# Minibinder variants against a DUF5018 domain-containing protein

Target, a DUF5018 domain-containing protein: MVKNMIMKKTKTFSALLLGMILFMTSCESPEDNISAPTYALIGIAAQFADESISTQQFTPKQQPPFGDTIRIQFPRYFPAGSSTPIDISNMRITATIPVNVSIRPKLTVMDLNVANTIEVINSDGTIDKHVIIGEIEK

Starting minibinder: SEEEEVEEEFEKFKEFAKKYPKYDQQKLIDGSTEQLNLSLKNPKKVISFIADKGKKVMKVLINKNKEIEFKTLEEYLEYVEKLIKEQ

Modelled complex:
């Protein structure tokens, strides 16, 4: 039989992307007006890089515009009701930005036990720096 | 070359989206994946072009329940424009 192709993780795309989009559309103006956010980082979330653990997304308590430090909230134990300390050392970060904005470095798996710096590059070339870190419930 | 094609078609979708500035236009960034969305303010339609390292996915998502996927940019843009005009 033909050697198996590496199976695509297409299911991963659909679940993640749907969740993020719906949360980011909460800012609404009169229907006749075009409304664009005045801040470049519209939303941010983390999930386990290993989706076999869970597909749950974790978000900061902060609302956009975010401050210099973005603190993504995590429970002390995961899954809920267990006594297993949550492991936030391998978290995949997703972000929502305007179409003419970019982020560097490319968002990748982060250890949220430590600070991780990203730069949001606005269309006019100005740069907003953010630090991303996990905050585990006491 | 596949990455070049994806980037070129992603840019074509961005140019198309400029015709509809009334839609909230946002990117979702997830590692190497970029998704450009046109969202209807009222409601509930999300029109997405998803790009991932040499791969592209052209989707329309309606009310989280109906997902339609296309193979060519031409068919996708034609459908999207029809859907927009049905408002």
């Amino acid at each position: 039989m033909v050697k198996n192709m590496i199976m695509k993780k297409t299911k991963t795309f659909s679940a993640l992307l749907l969740g993020m989009i719906l949360f980011m559309t909460s800012c609404e103006s009169p229907e006749d007006n075009i409304s664009a956010p005045t801040y470049a980082l519209i939303g941010i979330a983390a999930q386990f890089a290993d989706e076999s653990i869970s597909t749950q997304q974790f978000t900061p308590k902060q609302q956009p515009p975010f401050g210099d430090t973005i603190r993504i909230q995590f429970p002390r134990y995961f899954p809920a009701g267990s006594s297993t300390p949550i492991d936030i050392s391998n978290m995949r970060i997703t972000a929502t930005i305007p179409v003419n904005v970019s982020i560097r470095p490319k968002l990748t798996v982060m250890d949220l036990n430590v600070a991780n710096t990203i730069e949001v590059i606005n269309s006019d070339g100005t740069i907003d720096k953010h630090v991303i870190i996990g905050e585990i419930e006491k | 070359s596949e990455e070049e094609e994806v980037e070129e078609e992603f840019e074509k979708f961005k140019e198309f989206a400029k015709k509809y500035p009334k839609y909230d236009q946002q990117k979702l960034i997830d590692g190497s994946t970029e998704q450009l969305n046109l969202s209807l303010k009222n409601p509930k339609k999300v029109i997405s072009f998803i790009a991932d390292k040499g791969k592209k996915v052209m989707k329309v998502l309606i009310n989280k329940n109906k997902e339609i996927e296309f193979k060519t940019l031409e068919e996708y843009l034609e459908y999207v424009e029809k859907l927009i005009k049905e408002q």

All structures and binding outcomes here are computational predictions, and none has been measured.

## Variant 1: Q26E, T33K

Q26E makes binder strand 1 more acidic, and T33K adds a positive charge to strand 2. The starting sequence, which is the working design, has no reliable placement on the target, so its contacts are unknown. The variant performs about the same in silico and is set aside. Its placement is equally uncertain.

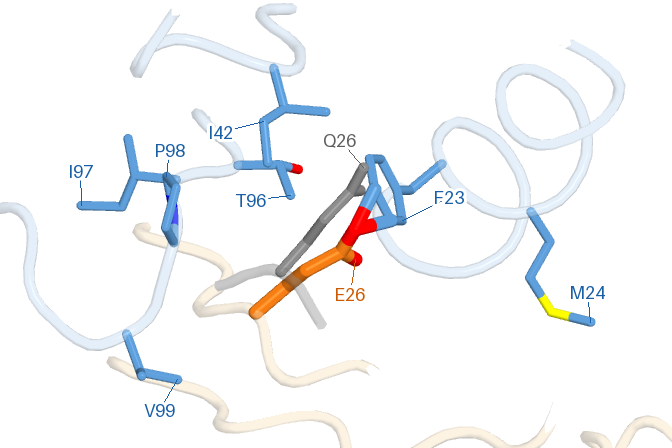
Q26E, with the old side chain gray and the new one orange, is shown with target F23, I42 and T96 in blue. Here and below, any dashes link polar atoms that lie close in one sampled model; only those that persist from model to model count as bonds in the text.

## Variant 2: P21W, D52V

A binder loop proline becomes a bulky tryptophan, and a strand 3 aspartate becomes valine; neither has known contacts. In silico, the pair underperforms the working design. No dependable pose emerges to explain why.

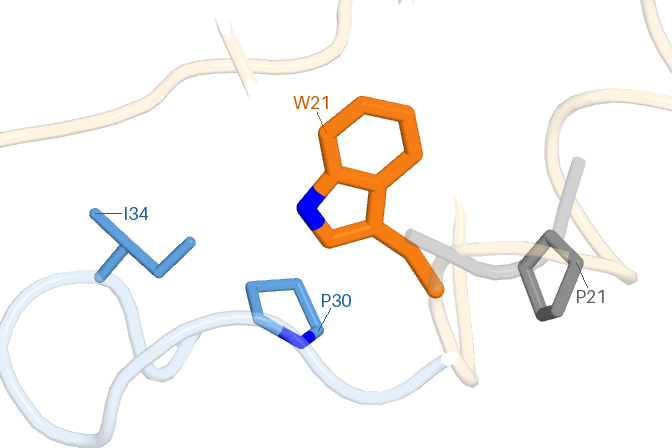
P21W is shown with target P30 and I34.

## Variant 3: K27E, K59T

Two binder lysines with unknown partners change, K27 in strand 1 reversing its charge and K59 in strand 4 turning neutral. This variant underperforms computationally. It remains unplaced, so the loss cannot be traced to a contact.

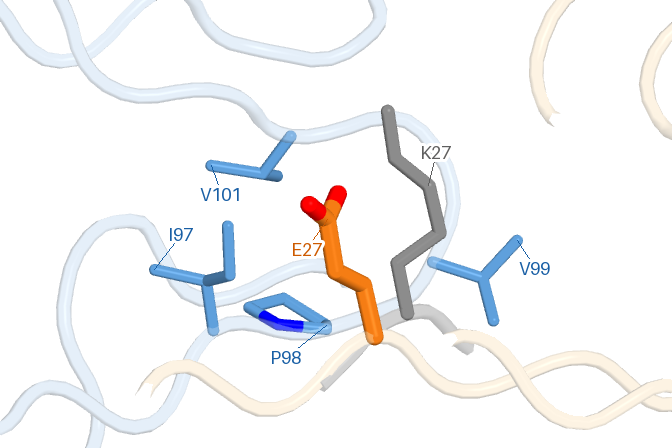
K27E appears with target I97, P98, V99 and V101.

## Variant 4: Q35L, K59P

Leucine enters binder strand 2 and proline enters strand 4, at positions without assignable contacts. The result underperforms the working design in silico. Its pose is unresolved, though proline lacks a backbone NH and could disturb strand pairing.

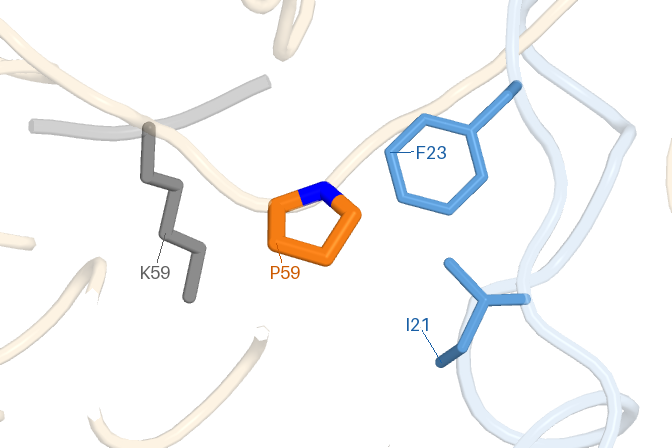
K59P is drawn with target I21 and F23, the old binder overlaid on the new pose.

## Variant 5: K27Q, G31A

K27Q neutralizes a lysine in binder strand 1, while G31A adds a methyl group to a loop. What the old residues touch is unknown. The calculations have this variant underperforming, with no trustworthy interface to supply a reason.

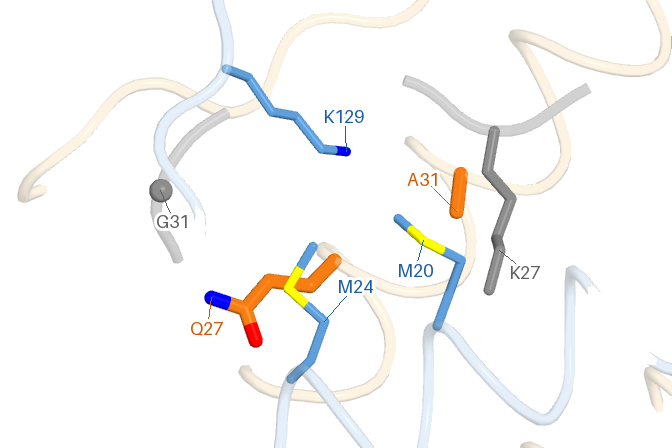
K27Q and G31A appear with target M20, M24 and K129, the old binder overlaid on the new pose.

## Variant 6: Q26F, Q35L

Glutamines in binder strands 1 and 2, neither with defined contacts, become hydrophobic. The variant underperforms in silico, leaving the starting sequence as the working design. The added nonpolar surface does not settle the binder on a site.

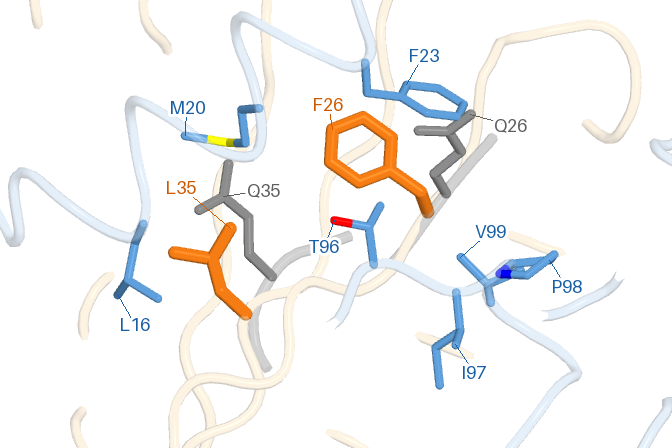
Q26F and Q35L are shown with target L16, M20, F23 and T96.

## Variant 7: Q25P, L36A

Q25P stiffens the binder loop just before strand 1, and L36A shortens a strand 2 side chain. Neither old residue has known partners. This variant far outperforms the start in silico and becomes the working design.

A credible pose now appears, with binder P25 resting against target V99 and binder A36 grazing the same valine. Proline may shape the loop so that strand 1 can pair with the target, while alanine may relieve crowding. Their contributions cannot be separated.

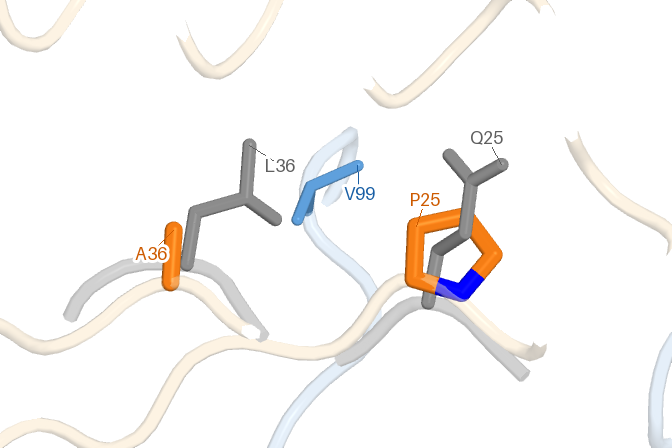
Q25P and L36A are shown with target V99.

## Variant 8: L28I, T33S

Binder L28, in strand 1, lies against target L18 and becomes isoleucine; binder T33, with no consistent partner, becomes serine. The pair underperforms the working design by a wide margin in silico. The defined pose is lost. The contact with target L18 may need leucine's shape, although serine's weaker preference for strands could also matter.

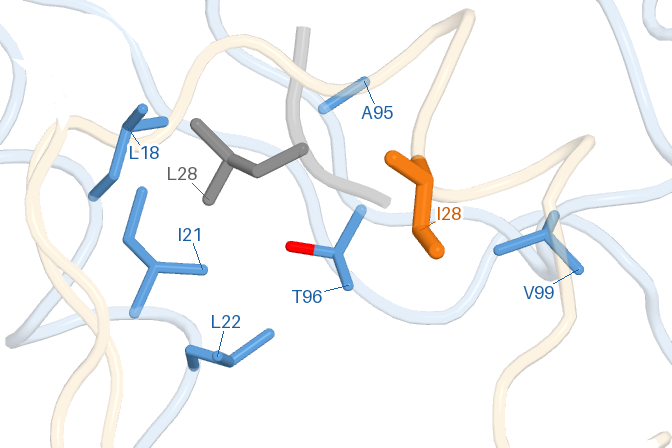
L28I is overlaid on the earlier pose with target L18, I21 and L22.

## Variant 9: T33V, K64P

Valine replaces binder T33 in strand 2, and proline replaces K64 in a loop. Neither old residue steadily touches the target. Computationally, the variant underperforms badly and loses its placement. Contacts do not explain this, though proline might distort the binder's fold.

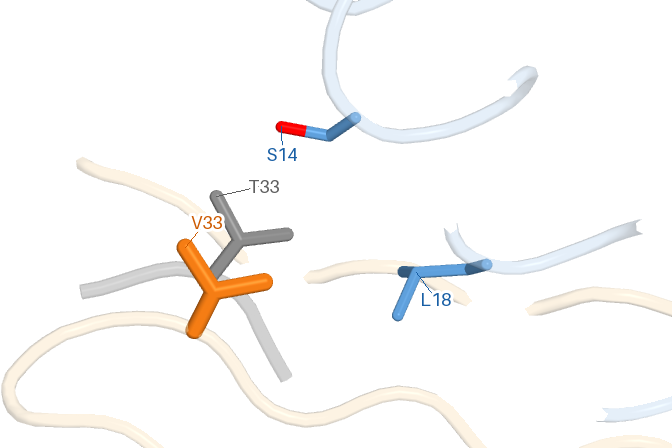
T33V is overlaid on the earlier pose with target S14 and L18.

## Variant 10: L28K, V57I

L28K puts a charge where the binder meets target L18. V57I enlarges a strand 4 residue with no regular partner in this pose. The variant strongly underperforms in silico, and no reliable complex remains. Lysine plausibly suits the nonpolar contact poorly. Both replacements of L28 accompany large losses, but neither is tested alone.

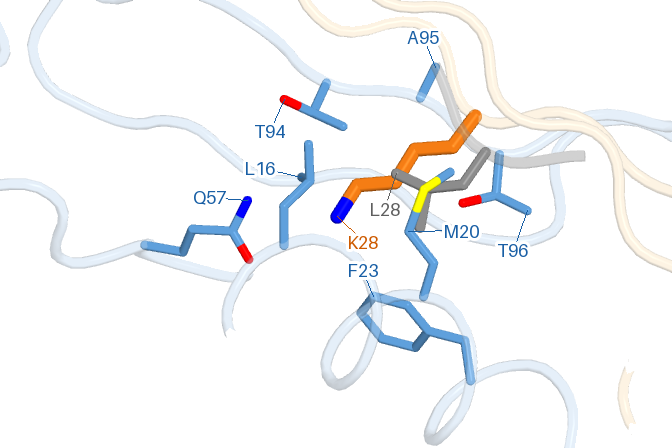
L28K appears with target L16, M20, F23 and T96.

## Variant 11: G31F, N37F

Phenylalanine replaces both binder G31, a loop residue that brushes target I93 and L107, and binder N37, a strand 2 residue without lasting contacts. In silico, this greatly underperforms the working design. The pose becomes uncertain, perhaps because the loop needs glycine's flexibility or has no room for a ring.

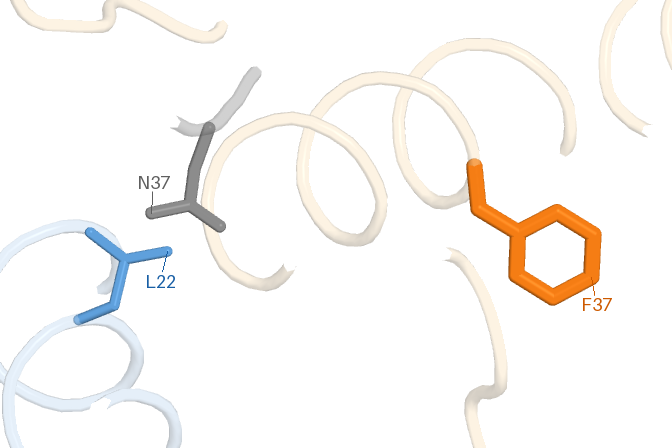
N37F is overlaid on the earlier pose with target L22.

## Variant 12: P25A, K27M

Binder P25, which meets target V99, becomes alanine, and K27 becomes methionine. That lysine pairs backbones with target I97, lies against I97 and V99, and hydrogen bonds to the V101 backbone.

The variant underperforms sharply in silico, with no dependable pose. Methionine keeps a long nonpolar chain but lacks lysine's hydrogen-bonding amine, and alanine loosens the loop. Either could account for the loss.

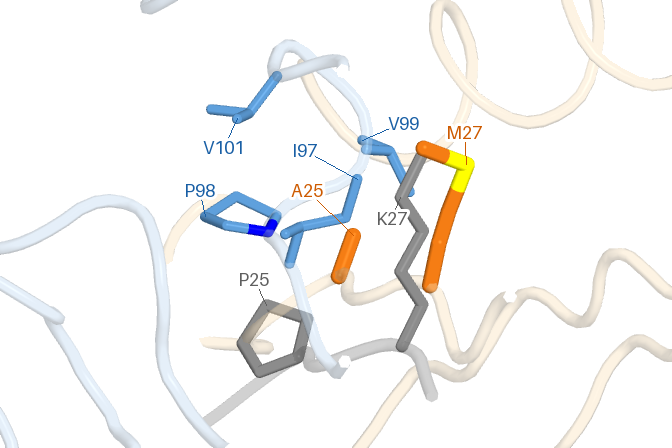
K27M and P25A are shown with target I97, P98, V99 and V101.

## Variant 13: S32D, T33K

Binder loop residue S32 becomes acidic and its strand 2 neighbor T33 becomes basic. Neither has a persistent target contact beforehand. The variant outperforms the working design by a large margin in silico and replaces it.

The pose shifts, and binder D32 forms a salt bridge with K106 in a target loop, while binder K33 finds no steady partner. The charge pair is a likely source of the gain. T33K also appears in the neutral variant 1, but that different background does not rule out a role here.

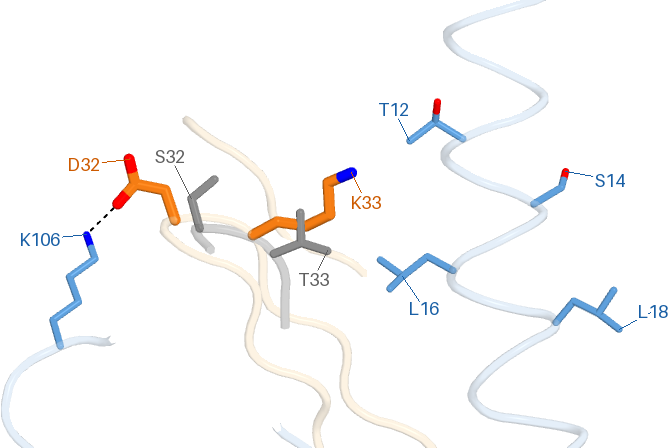
T33K and S32D appear with target S14, L16, L18 and K106.

## Variant 14: K41Q, V46T

K41Q removes a charge from a binder loop, and V46T adds a hydroxyl to strand 3. Neither original residue consistently reaches the target. The variant substantially underperforms the new working design in silico. The binder moves, and its Q41 lightly contacts target S29. That hardly explains the loss, which may reflect altered packing within the binder.

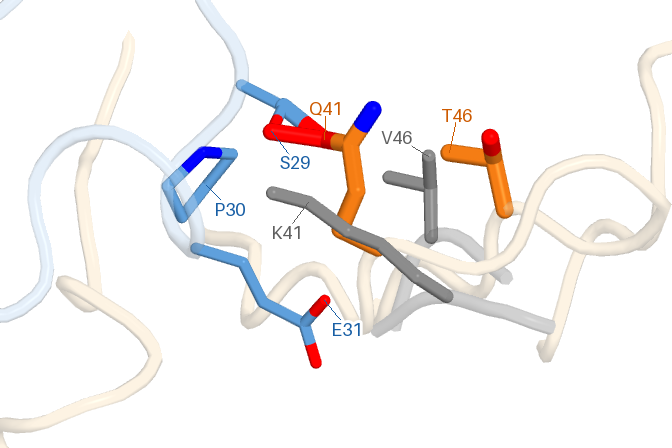
K41Q and V46T appear with target S29, P30 and E31, the old binder overlaid on the new pose.

## Variant 15: P25K, V46S

Lysine replaces binder P25, which now both nestles against target V99 and shares a backbone hydrogen bond with it. Serine replaces binder V46, which has no stable contact. The pair underperforms heavily in silico and cannot be placed reliably. This fits a need for proline at 25, a nonpolar residue at 46, or both.

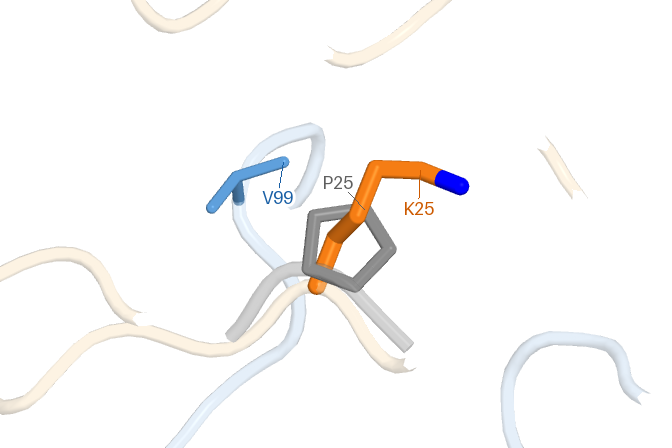
P25K is shown with target V99.

## Variant 16: K18F, S39M

K18, in binder helix 1, leans on target V99 and N100 and becomes phenylalanine. Binder S39, in strand 2 without a regular partner, becomes methionine. Computed performance falls far below the working design's, and the pose is no longer defined. A rigid ring may fit this partly polar target loop less well than flexible lysine, though S39M could contribute.

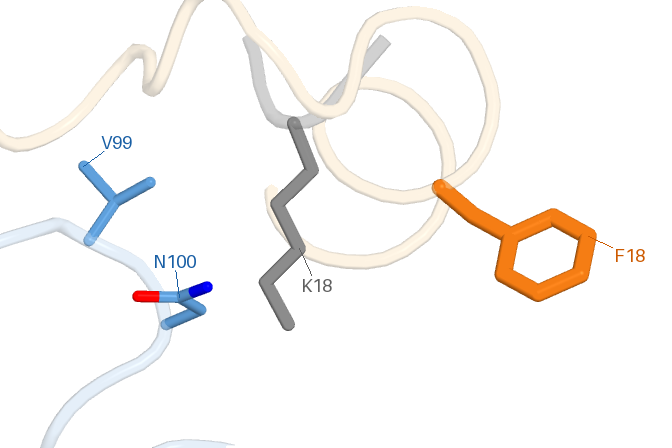
K18F is overlaid on the earlier pose with target V99 and N100.

## Variant 17: Q26V, K27R

Valine replaces binder Q26, which contacts target F23, I42 and T96. Arginine replaces binder K27, which lies along target I97 and V99 and hydrogen bonds to the backbones of both and of V101. In silico, the variant is about level with the working design, which stays unchanged.

In a shifted pose, binder V26 touches only target T96, while R27 keeps lysine's contacts except the hydrogen bond to V99. Arginine's similar chemistry and the preserved backbone pairing may explain the tolerance.

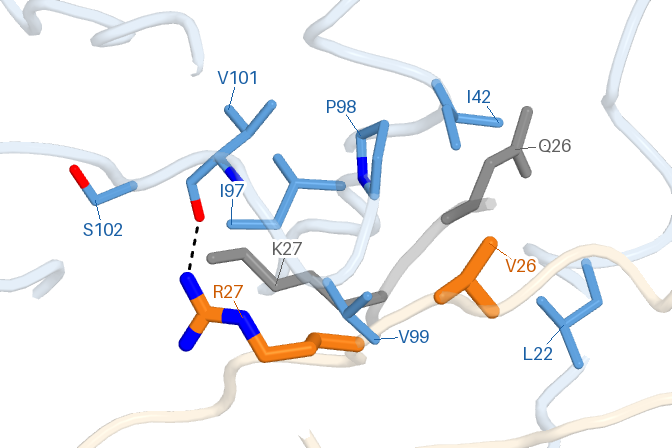
K27R and Q26V appear with target I42, I97, V99 and V101.

## Variant 18: I29Q, K44Y

Binder I29, in strand 1, pairs backbones with target A95 and sits against target I97; it becomes glutamine. Binder K44, a loop residue without steady contacts, becomes tyrosine. The variant underperforms severely in silico, leaving no credible pose. A polar side chain beside target I97 may undermine the strand pairing, although the effect of K44Y is not separated.

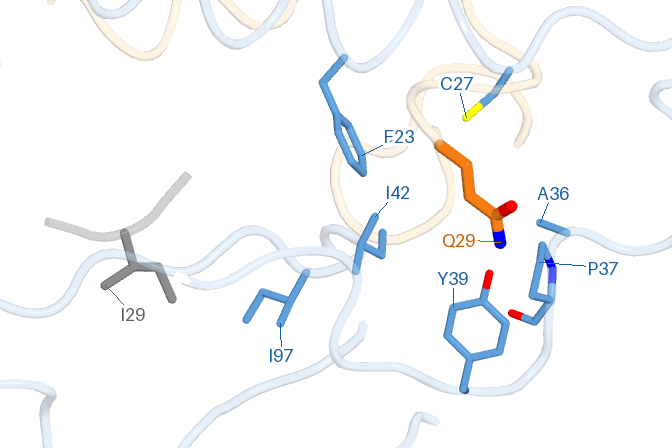
I29Q is overlaid on the earlier pose with target F23, I42 and I97.

## The design carrying Q25P, S32D, T33K and L36A

Variant 13 is the best overall, far outperforming the start in silico with a confidently predicted interface.

Final sequence: SEEEEVEEEFEKFKEFAKKYPKYDPQKLIDGDKEQANLSLKNPKKVISFIADKGKKVMKVLINKNKEIEFKTLEEYLEYVEKLIKEQ

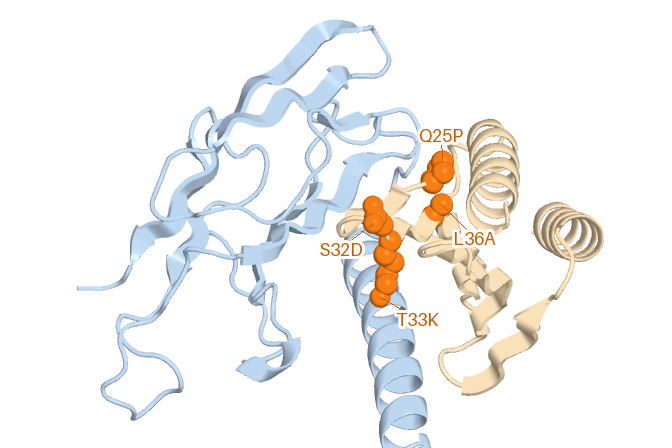
The whole complex shows the target in pale blue and the binder in pale orange, with side chains that differ from the start as orange spheres.

## What the predictions favor for this target

The predictions favor a binder strand and preceding loop that pair backbones with the target: binder I29 with target A95, K27 with I97, and P25 with V99. The preferred side chains appear to be proline at 25, a long basic residue at 27 and a hydrophobic one at 29. Valine at 26 is tolerated together with arginine at 27.

Acidic binder residues D30 and D32 complement target R92 and K106, respectively. Binder K18 covers target V99 and N100, while nonpolar binder I50 and V57 meet target F13. The roles of D30 and I50 rest on modelled contacts alone.

The predictions disfavor replacing binder P25 or L28, removing the charge at 27, placing aromatic rings at 18 or 31, and making 29 or 46 polar. Because every variant carries two mutations, each of these preferences remains an inference.